Q: How does an antibody grip a surface that mixes positive charges, greasy side chains and exposed backbone? That is the problem at this site on a Streptomyces peptidase inhibitor.

Target: MRRSLTTLAMLSATGLAAVGLAPSASAAPKAAPNCPTTYFCIYSGKDYTGWRCMWATPAIPDTIGCGFIRSGLNVASAANSTSNTKTIYTGKSYEGRIGSVKNGTAGNLAGNYQIRSFR

Starting Fv: VH: QVQLQQSGPRLVRPSQTLSLTCAISGDSVSNDDYVWSWIRQSPSRGLEWLGRTYYDDGWDNDYAVSVKSRITVNPDTSRNQFTLQLNSVTPEDTALYYCARLPDPLDGNLGAFDYWGQGTLVTVSS VL: QSALTQPASVSGSPGQSITISCTGTSSDIGRFNLVSWYQQHPDKAPKVLLYEVNKRPSGVSSRFSGSKSGNTASLTISGLQAEDQADYHCSSLARSSPGVFGGGTKLTVL

Predicted starting complex, target first:
């Protein structure tokens, strides 16, 4: 099961028991309570509040699929529950690097801008 | 206290390579909260950003389109510095050259070039 | 040519207020707040005066204030003093890839 990530979600013949899985030593810790392990999360409010969008995909060339981005809201906080640093950009297609969010960290963004791509 | 100290020649002949060094004290060039930049200033063009280097889980660079074919900016972690090389200079490259630090705009950091080198006036003439 | 437009010069008398404009596009000024201002005295490096449109670093006088309306950012200096005579540069981090600067404004205190 731990050998292959494809079996982790489920699903083994485990019964109804509520197995609280301890975080794996190989898994990134949650960077915020509401940013699941393996996800990069952005929030319309500070302190990981407001509308949330999240991706498990390592690189996103255009965040327009995120509802609050599409509505014109800025990103106020971000959380990186992935195992890699995420470089964040104010433009699409990785243009306009503004900063990075280290793996396992979260924080409020200074300024008023959208994250339109990350990798 | 962060300080940026520049060094390099002040006179360069046309077609030669302009090389400048920015030595960092009070911080690390590999600090991934910052971007390390070269900016020049001339009467005809004012302040002009040239290029930058930064560490985002690996080293990367960005260069201004106007100089992209001739510029290299390199970090040197062992000496805690970063360098500018501008190849094939012409008299139009005569300018006051600055190195500068840009913090990532996270958690109340400045979103502006907060520390600058002292400047190096480089004259390109035959 | 610079991507941000500033007046070449402005002047004022001691005690007056003056405003320096910085005009760009919606993508570098209008929809974006990482706009900064630098003061530069002769033979000195630029010094950050404002960041994020209107925030002052520690040690910068409250006589310096910033605002933004549409695609124009503004620096206002109130209570003008002789030491305010300098060049002033605006900048934005919003453009794809590199930051951009305005052409600079020479302030003369009469």
């Amino acid at each position: 099961m731990r050998r292959s990530l494809t079996t982790l979600a489920m699903l083994s013949a485990t019964g109804l028991a509520a197995v609280g899985l301890a975080p794996s030593a190989s898994a990134a810790p949650k960077a915020a309570p509401n940013c699941p392990t393996t996800y990069f999360c952005i929030y319309s409010g500070k302190d990981y509040t407001g509308w949330r969008c999240m991706w498990a995909t390592p690189a996103i060339p255009d965040t327009i699929g995120c509802g609050f981005i599409r509505s014109g809201l800025n990103v106020a906080s971000a959380a990186n529950s992935t195992s890699n640093t995420k470089t964040i950009y104010t433009g699409k297609s990785y243009e306009g690097r503004i900063g990075s969010v280290k793996n396992g960290t979260a924080g409020n963004l200074a300024g008023n801008y959208q994250i339109r791509s990350f990798r | 206290q962060v300080q940026l100290q520049q060094s390099g020649p002040r006179l360069v002949r046309p077609s030669q390579t302009l090389s400048l060094t920015c030595a960092i004290s009070g911080d690390s060039v590999s600090n991934d909260d910052y971007v390390w930049s070269w900016i020049r200033q001339s009467p005809s063009r004012g302040l002009e950003w040239l290029g930058r280097t930064y560490y985002d889980d690996g080293w990367d660079n960005d260069y201004a389109v106007s100089v992209k074919s001739r510029i290299t900016v390199n970090p040197d972690t062992s000496r805690n510095q970063f360098t500018l090389q501008l190849n094939s200079v012409t008299p139009e490259d005569t300018a006051l050259y600055y190195c500068a630090r840009l913090p990532d705009p996270l958690d109340g950091n400045l979103g502006a070039f907060d520390y600058w080198g002292q400047g190096t006036l480089v004259t390109v003439s035959s | 040519q610079s991507a941000l437009t500033q007046p070449a010069s402005v002047s004022g008398s001691p005690g007056q207020s003056i405003t320096i404009s910085c005009t760009g596009t919606s993508s570098d000024i209008g929809r974006f707040n990482l706009v900064s201002w630098y003061q530069q005295h002769p033979d000195k490096a630029p010094k950050v005066l404002l960041y994020e449109v209107n925030k002052r670093p520690s040690g910068v006088s409250s006589r310096f204030s910033g605002s933004k309306s549409g695609n124009t950012a503004s620096l206002t200096i109130s209570g003008l003093q002789a030491e305010d005579q300098a060049d002033y540069h605006c900048s934005s981090l919003a453009r794809s890839s590199p930051g951009v600067f305005g052409g600079g404004t020479k302030l003369t205190v009469l």

A: Each polar group it buries needs a partner to replace the water it loses. The structures and binding effects here, however plausible, are computed rather than measured. Binder residues are marked VH or VL and numbered sequentially along each chain. The baseline is the best design so far.

Q: Sort VL R31Y with VL F32S: stronger binder, weaker binder, or no change?

A: A much stronger binder in the prediction, and the new baseline. VL Arg31 only grazes target Asn112, whereas the tyrosine rests against target Thr90 and Tyr113 and hydrogen-bonds to the Thr90 backbone. VL Ser32 keeps the old phenylalanine's contact with Tyr113 but gives up Thr90. The new ring plausibly helps, though neither swap is isolated.

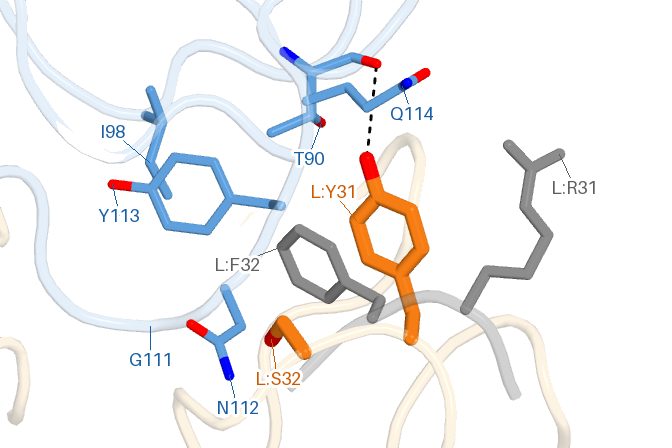
VL R31Y and F32S near target Thr90, Asn112 and Tyr113, with old side chains gray, new ones orange and target residues blue. Only one of the repeated predictions is pictured each time, with dashes for its possible hydrogen bonds; the text follows the consensus of the predictions, so the two can differ.

Q: What does VH D32Q with VL L34F do to binding?

A: It sharply weakens predicted binding, leaving no reliable pose. In the baseline, VH Asp32 forms a salt bridge with target Lys102, and VL Leu34 nestles against target Ile98, Gly111 and Tyr113. Glutamine removes the charge and phenylalanine adds bulk; either could be responsible.

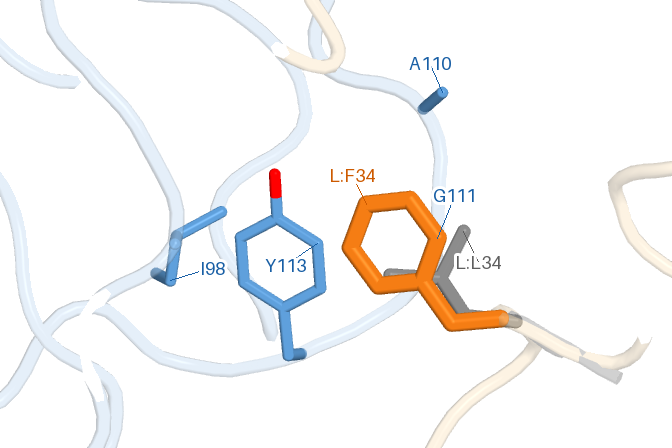
VL L34F beside target Ile98, Gly111 and Tyr113.

Q: Would trading the baseline for the mutant with VH D107L, VL N33G and VL E52Y improve our hit?

A: No, a large predicted setback. VH Asp107 hydrogen-bonds to the backbone of target Asn108. Leucine replaces those bonds with broad packing, including on target Ala78, Val101 and Leu109, and the pose shifts. VL Gly33 loses the asparagine's backbone bond to target Gly111, while VL Tyr52 touches target Ala110 as the glutamate does. Extra packing apparently cannot offset the losses.

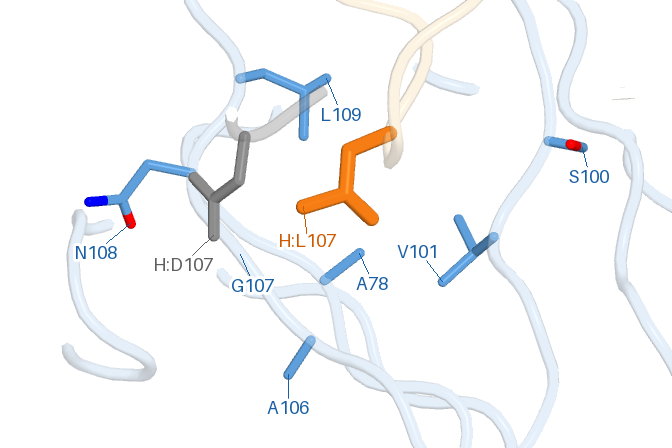
VH D107L near target Val101, Asn108 and Leu109, with the old binder laid onto the new pose.

Q: Does VH G58R cost us anything?

A: No, it gains predicted binding and becomes the baseline. This CDR-H2 glycine has no steady target contact, and the arginine lands near target Arg119, a like charge that does not explain the gain. Neighboring VH Asp57 picks up a hydrogen bond to target Thr85, so the benefit may be indirect.

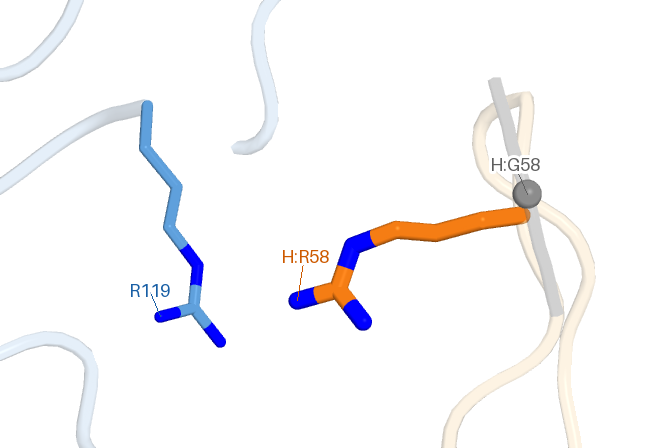
VH G58R beside target Arg119.

Q: If I drop the mutant with VH R58G, VL S32L and VL N33D, do I miss a better binder?

A: No, drop it; predicted binding falls steeply, with no dependable pose. It undoes the previous swap, enlarges VL Ser32 against target Tyr113, and puts a charge where VL Asn33 meets target Gly111 and Asn112. Their effects cannot be separated here.

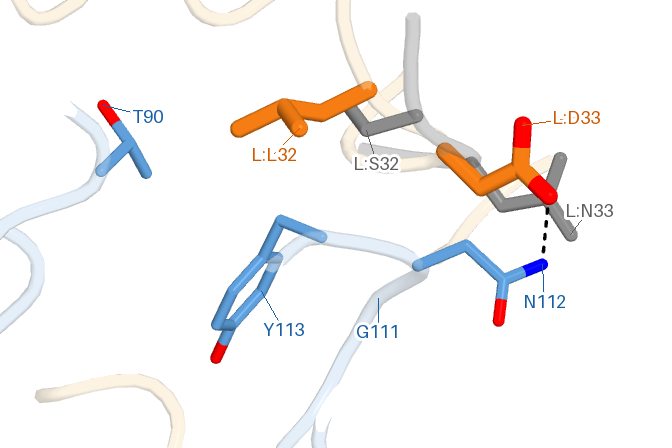
VL S32L and N33D near target Gly111, Asn112 and Tyr113.

Q: Which bin takes VH D104A with VL N33T: stronger, weaker or unchanged?

A: Much weaker, as modelled, and the pose is uncertain. VH Asp104 in CDR-H3 pairs with target Arg97 and hydrogen-bonds to the backbone of target Ser100. Alanine's side chain can do neither, though the branched VL Thr33 might also disturb its own loop.

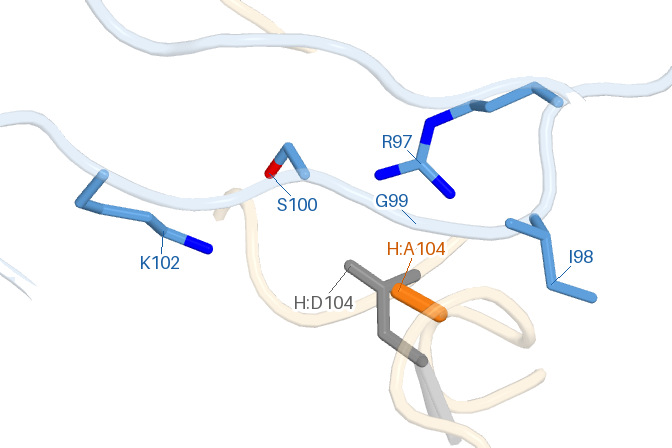
VH D104A near target Arg97 and Ser100, with the mutant laid onto the earlier pose.

Q: What does VH P105Y with VL S32D do?

A: It greatly weakens computed binding, and no convincing complex emerges. VH Pro105 lies against target Ile98 and shares a backbone hydrogen bond with target Ala110. Tyrosine is bulkier and relaxes that backbone's constraint, while VL Asp32 brings charge beside target Tyr113. Both are plausible liabilities.

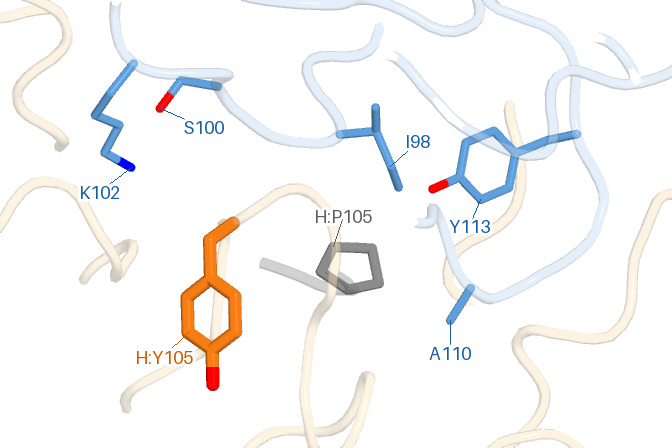
VH P105Y near target Ile98 and Ala110, with the mutant laid onto the earlier pose.

Q: Would VL S32L alone improve on the baseline?

A: No, the prediction is a major setback. Leucine still touches target Tyr113, but VL Asn33 loses its hold on target Gly111, and VH Asp60 loses its salt bridge with target Arg119. Despite new hydrogen bonds elsewhere, leucine's shape seems to unsettle the fit.

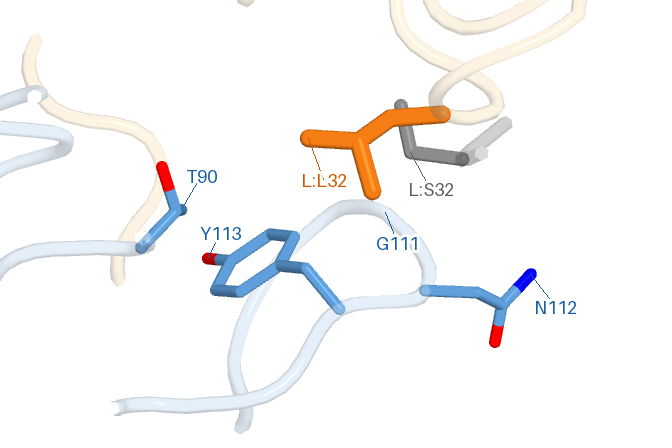
VL S32L near target Thr90, Gly111 and Tyr113.

Q: Is there a cost to VH Y54W?

A: No cost; predicted binding holds, and the baseline keeps tyrosine. Both rings lie against target Arg97. Aromatic faces generally suit arginine's flat, positive group, and the larger ring apparently adds little.

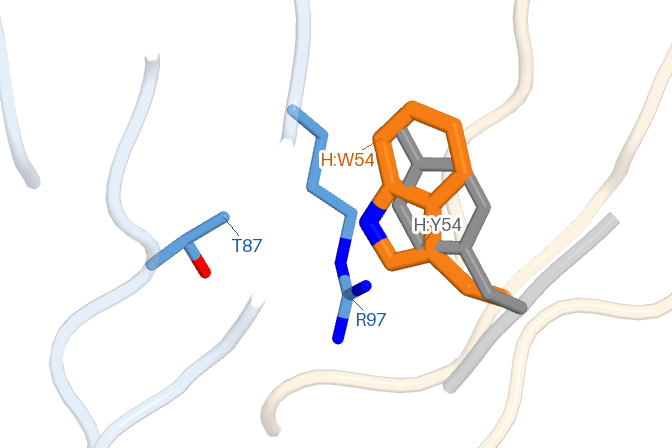
VH Y54W beside target Thr87 and Arg97.

Q: Would dropping VH Y54E mean missing a better binder?

A: No, predicted binding declines severely, without a trustworthy pose. Glutamate might seem a natural partner for target Arg97, but VH Asp56 and VH Asp104 already pair with it. The swap probably sacrifices ring packing while crowding negative charges together.

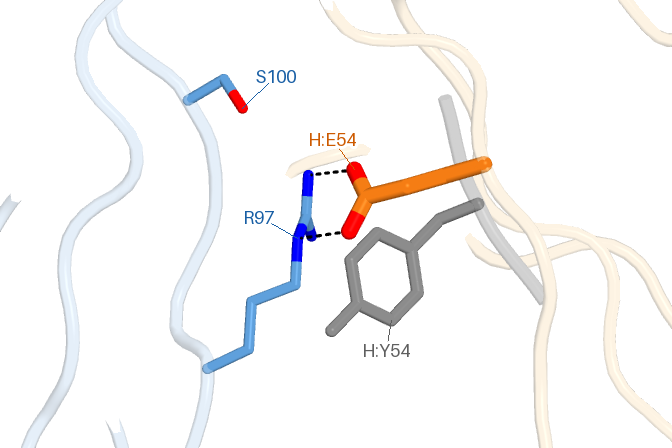
VH Y54E near target Arg97 and Ser100.

Q: Sort VH D56L: stronger, weaker or no change?

A: Far weaker by prediction, with no settled pose. VH Asp56 hydrogen-bonds to target Thr87 and Ser100 as well as forming its salt bridge with Arg97. Leucine has a similar branched outline but no charge or oxygens, so it likely leaves those partners unsatisfied.

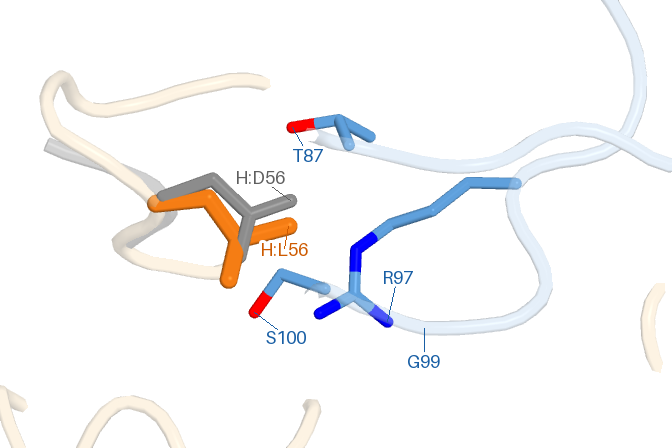
VH D56L near target Thr87, Arg97 and Ser100, with the mutant laid onto the earlier pose.

Q: What do VH R58N, VL N33D and VL L34F do together?

A: They weaken modelled binding drastically and leave the pose unresolved. The favorable VH Arg58 goes, while CDR-L1 gains charge and bulk around target Gly111. Both VL swaps appear in earlier losing mutants, but never alone, so neither can be singled out.

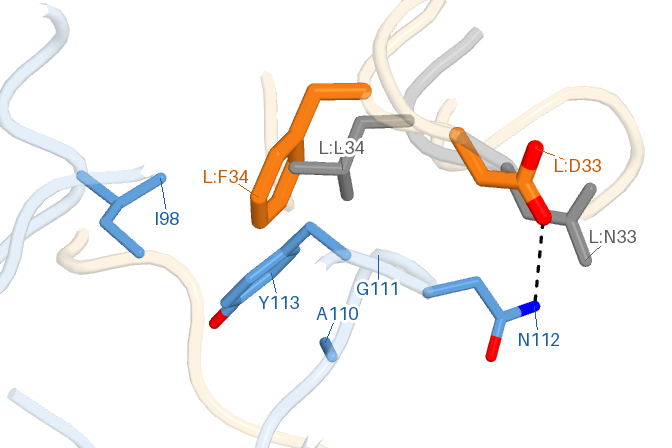
VL N33D and L34F near target Ile98, Gly111, Asn112 and Tyr113.

Q: Would the mutant with VH V35S, VH D56A and VL L34I improve our hit?

A: No, it is a large computed setback. VH Ala56 merely brushes the target, losing the aspartate's hydrogen bonds and salt bridge. VL Ile34 contacts target Ala110 in place of Ile98, and VH Ser35 loses the valine's faint touch on target Arg97. Given VH D56L, the missing aspartate is a likely contributor.

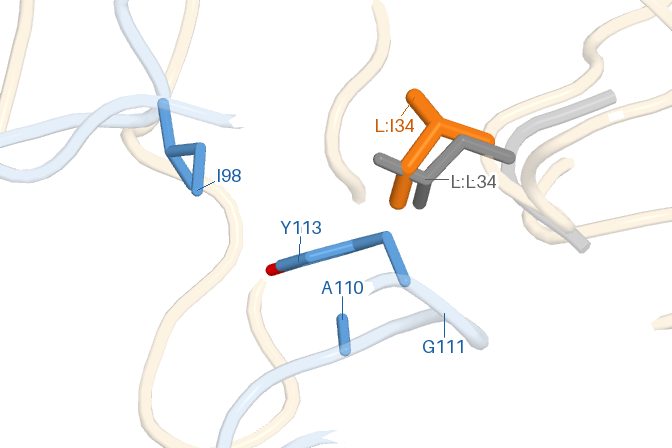
VL L34I among target Ile98, Ala110, Gly111 and Tyr113.

Q: Do VH V35T, VH D107N and VL S32F together cost us anything?

A: No, they gain predicted binding, and all enter the baseline. VH Asn107 keeps the aspartate's bonds to the target Asn108 backbone, adds one to the Ala106 backbone and lies against Gly107. Its amide can donate a hydrogen bond, which aspartate cannot. VL Phe32 reaches target Thr90 as well as Tyr113 and makes a backbone bond with Asn112, although VL Asn33 lets go of target Gly111. VH Thr35, like valine, hardly meets target Arg97. The credit belongs to the set.

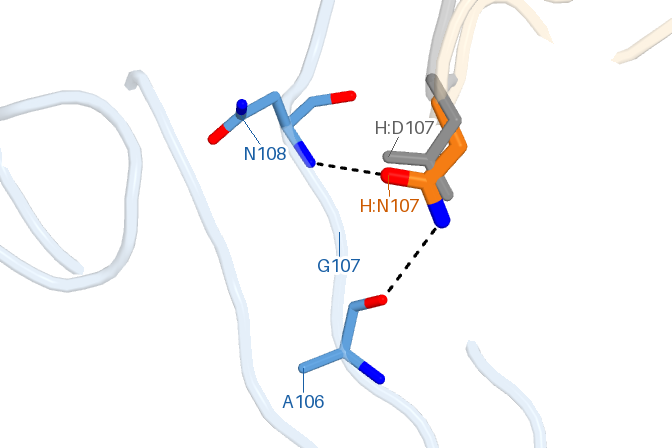
VH D107N beside target Ala106, Gly107 and Asn108.

Q: If I leave out VH D56E, do I miss a better binder?

A: No, expected binding drops sharply. Glutamate keeps the bonds to target Thr87, Ser100 and Arg97, but VH Arg52 loses its hydrogen bond to the Arg97 backbone and VH Asp57 loses its bonds to target Thr85. The extra methylene may nudge the rest of CDR-H2 out of place.

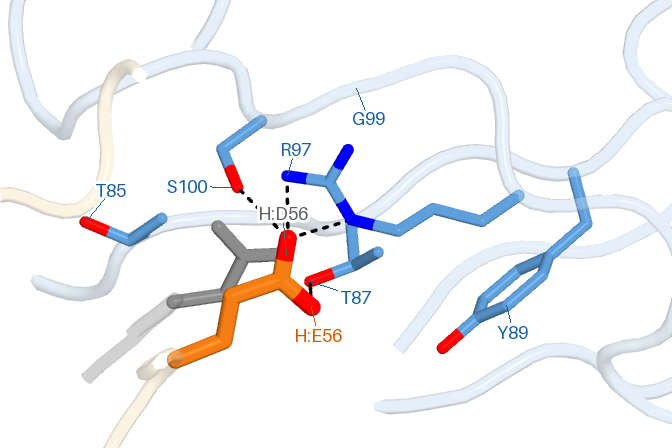
VH D56E near target Thr85, Thr87, Arg97 and Ser100.

Q: Which design ranks highest overall?

A: The one carrying VH V35T, G58R and D107N plus VL R31Y, with VL Phe32 back as it starts. It has a confidently modelled interface and is predicted to bind far better than the starting Fv.

Final Fv: VH: QVQLQQSGPRLVRPSQTLSLTCAISGDSVSNDDYTWSWIRQSPSRGLEWLGRTYYDDRWDNDYAVSVKSRITVNPDTSRNQFTLQLNSVTPEDTALYYCARLPDPLNGNLGAFDYWGQGTLVTVSS VL: QSALTQPASVSGSPGQSITISCTGTSSDIGYFNLVSWYQQHPDKAPKVLLYEVNKRPSGVSSRFSGSKSGNTASLTISGLQAEDQADYHCSSLARSSPGVFGGGTKLTVL

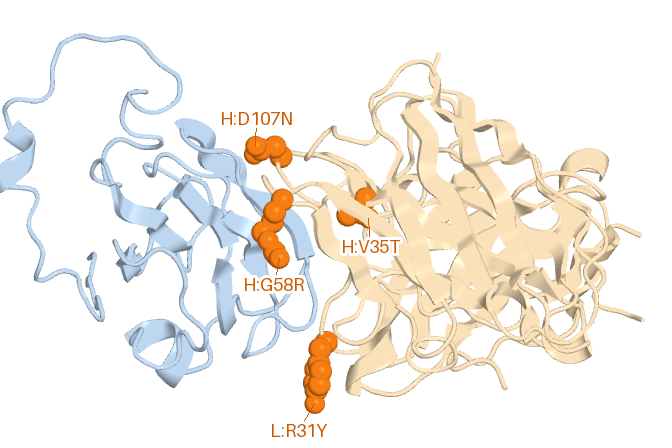
The final complex, with the target pale blue, the binder pale orange and side chains that differ from the start as orange spheres.

Q: So what does this target want from a binder?

A: The predictions favor precisely placed acids: VH Asp56 and Asp104 at target Arg97, VH Asp32 and Asp33 at target Lys102, and VH Asp60 at target Arg119. The evidence is clearest for VH Asp56, where both chemistry and length seem to matter. They also favor an aromatic ring at VH 54 and, for unclear reasons, arginine over glycine at VH 58.

Along target Ala106 to Tyr113, the best design uses VH Pro105, Leu106 and the hydrogen-bonding Asn107, with VL Phe32 and Leu34 for packing, though none is tested alone. VL Tyr31 arrives with a large predicted gain but is not among the final contacts, so its role is uncertain.

The predictions argue against lengthening VH Asp56 or making it nonpolar, against glutamate at VH 54, and against leucine at VL 32. Mutants that strip other acids or alter VL Asn33 or Leu34 also fare poorly, though always with several swaps at once.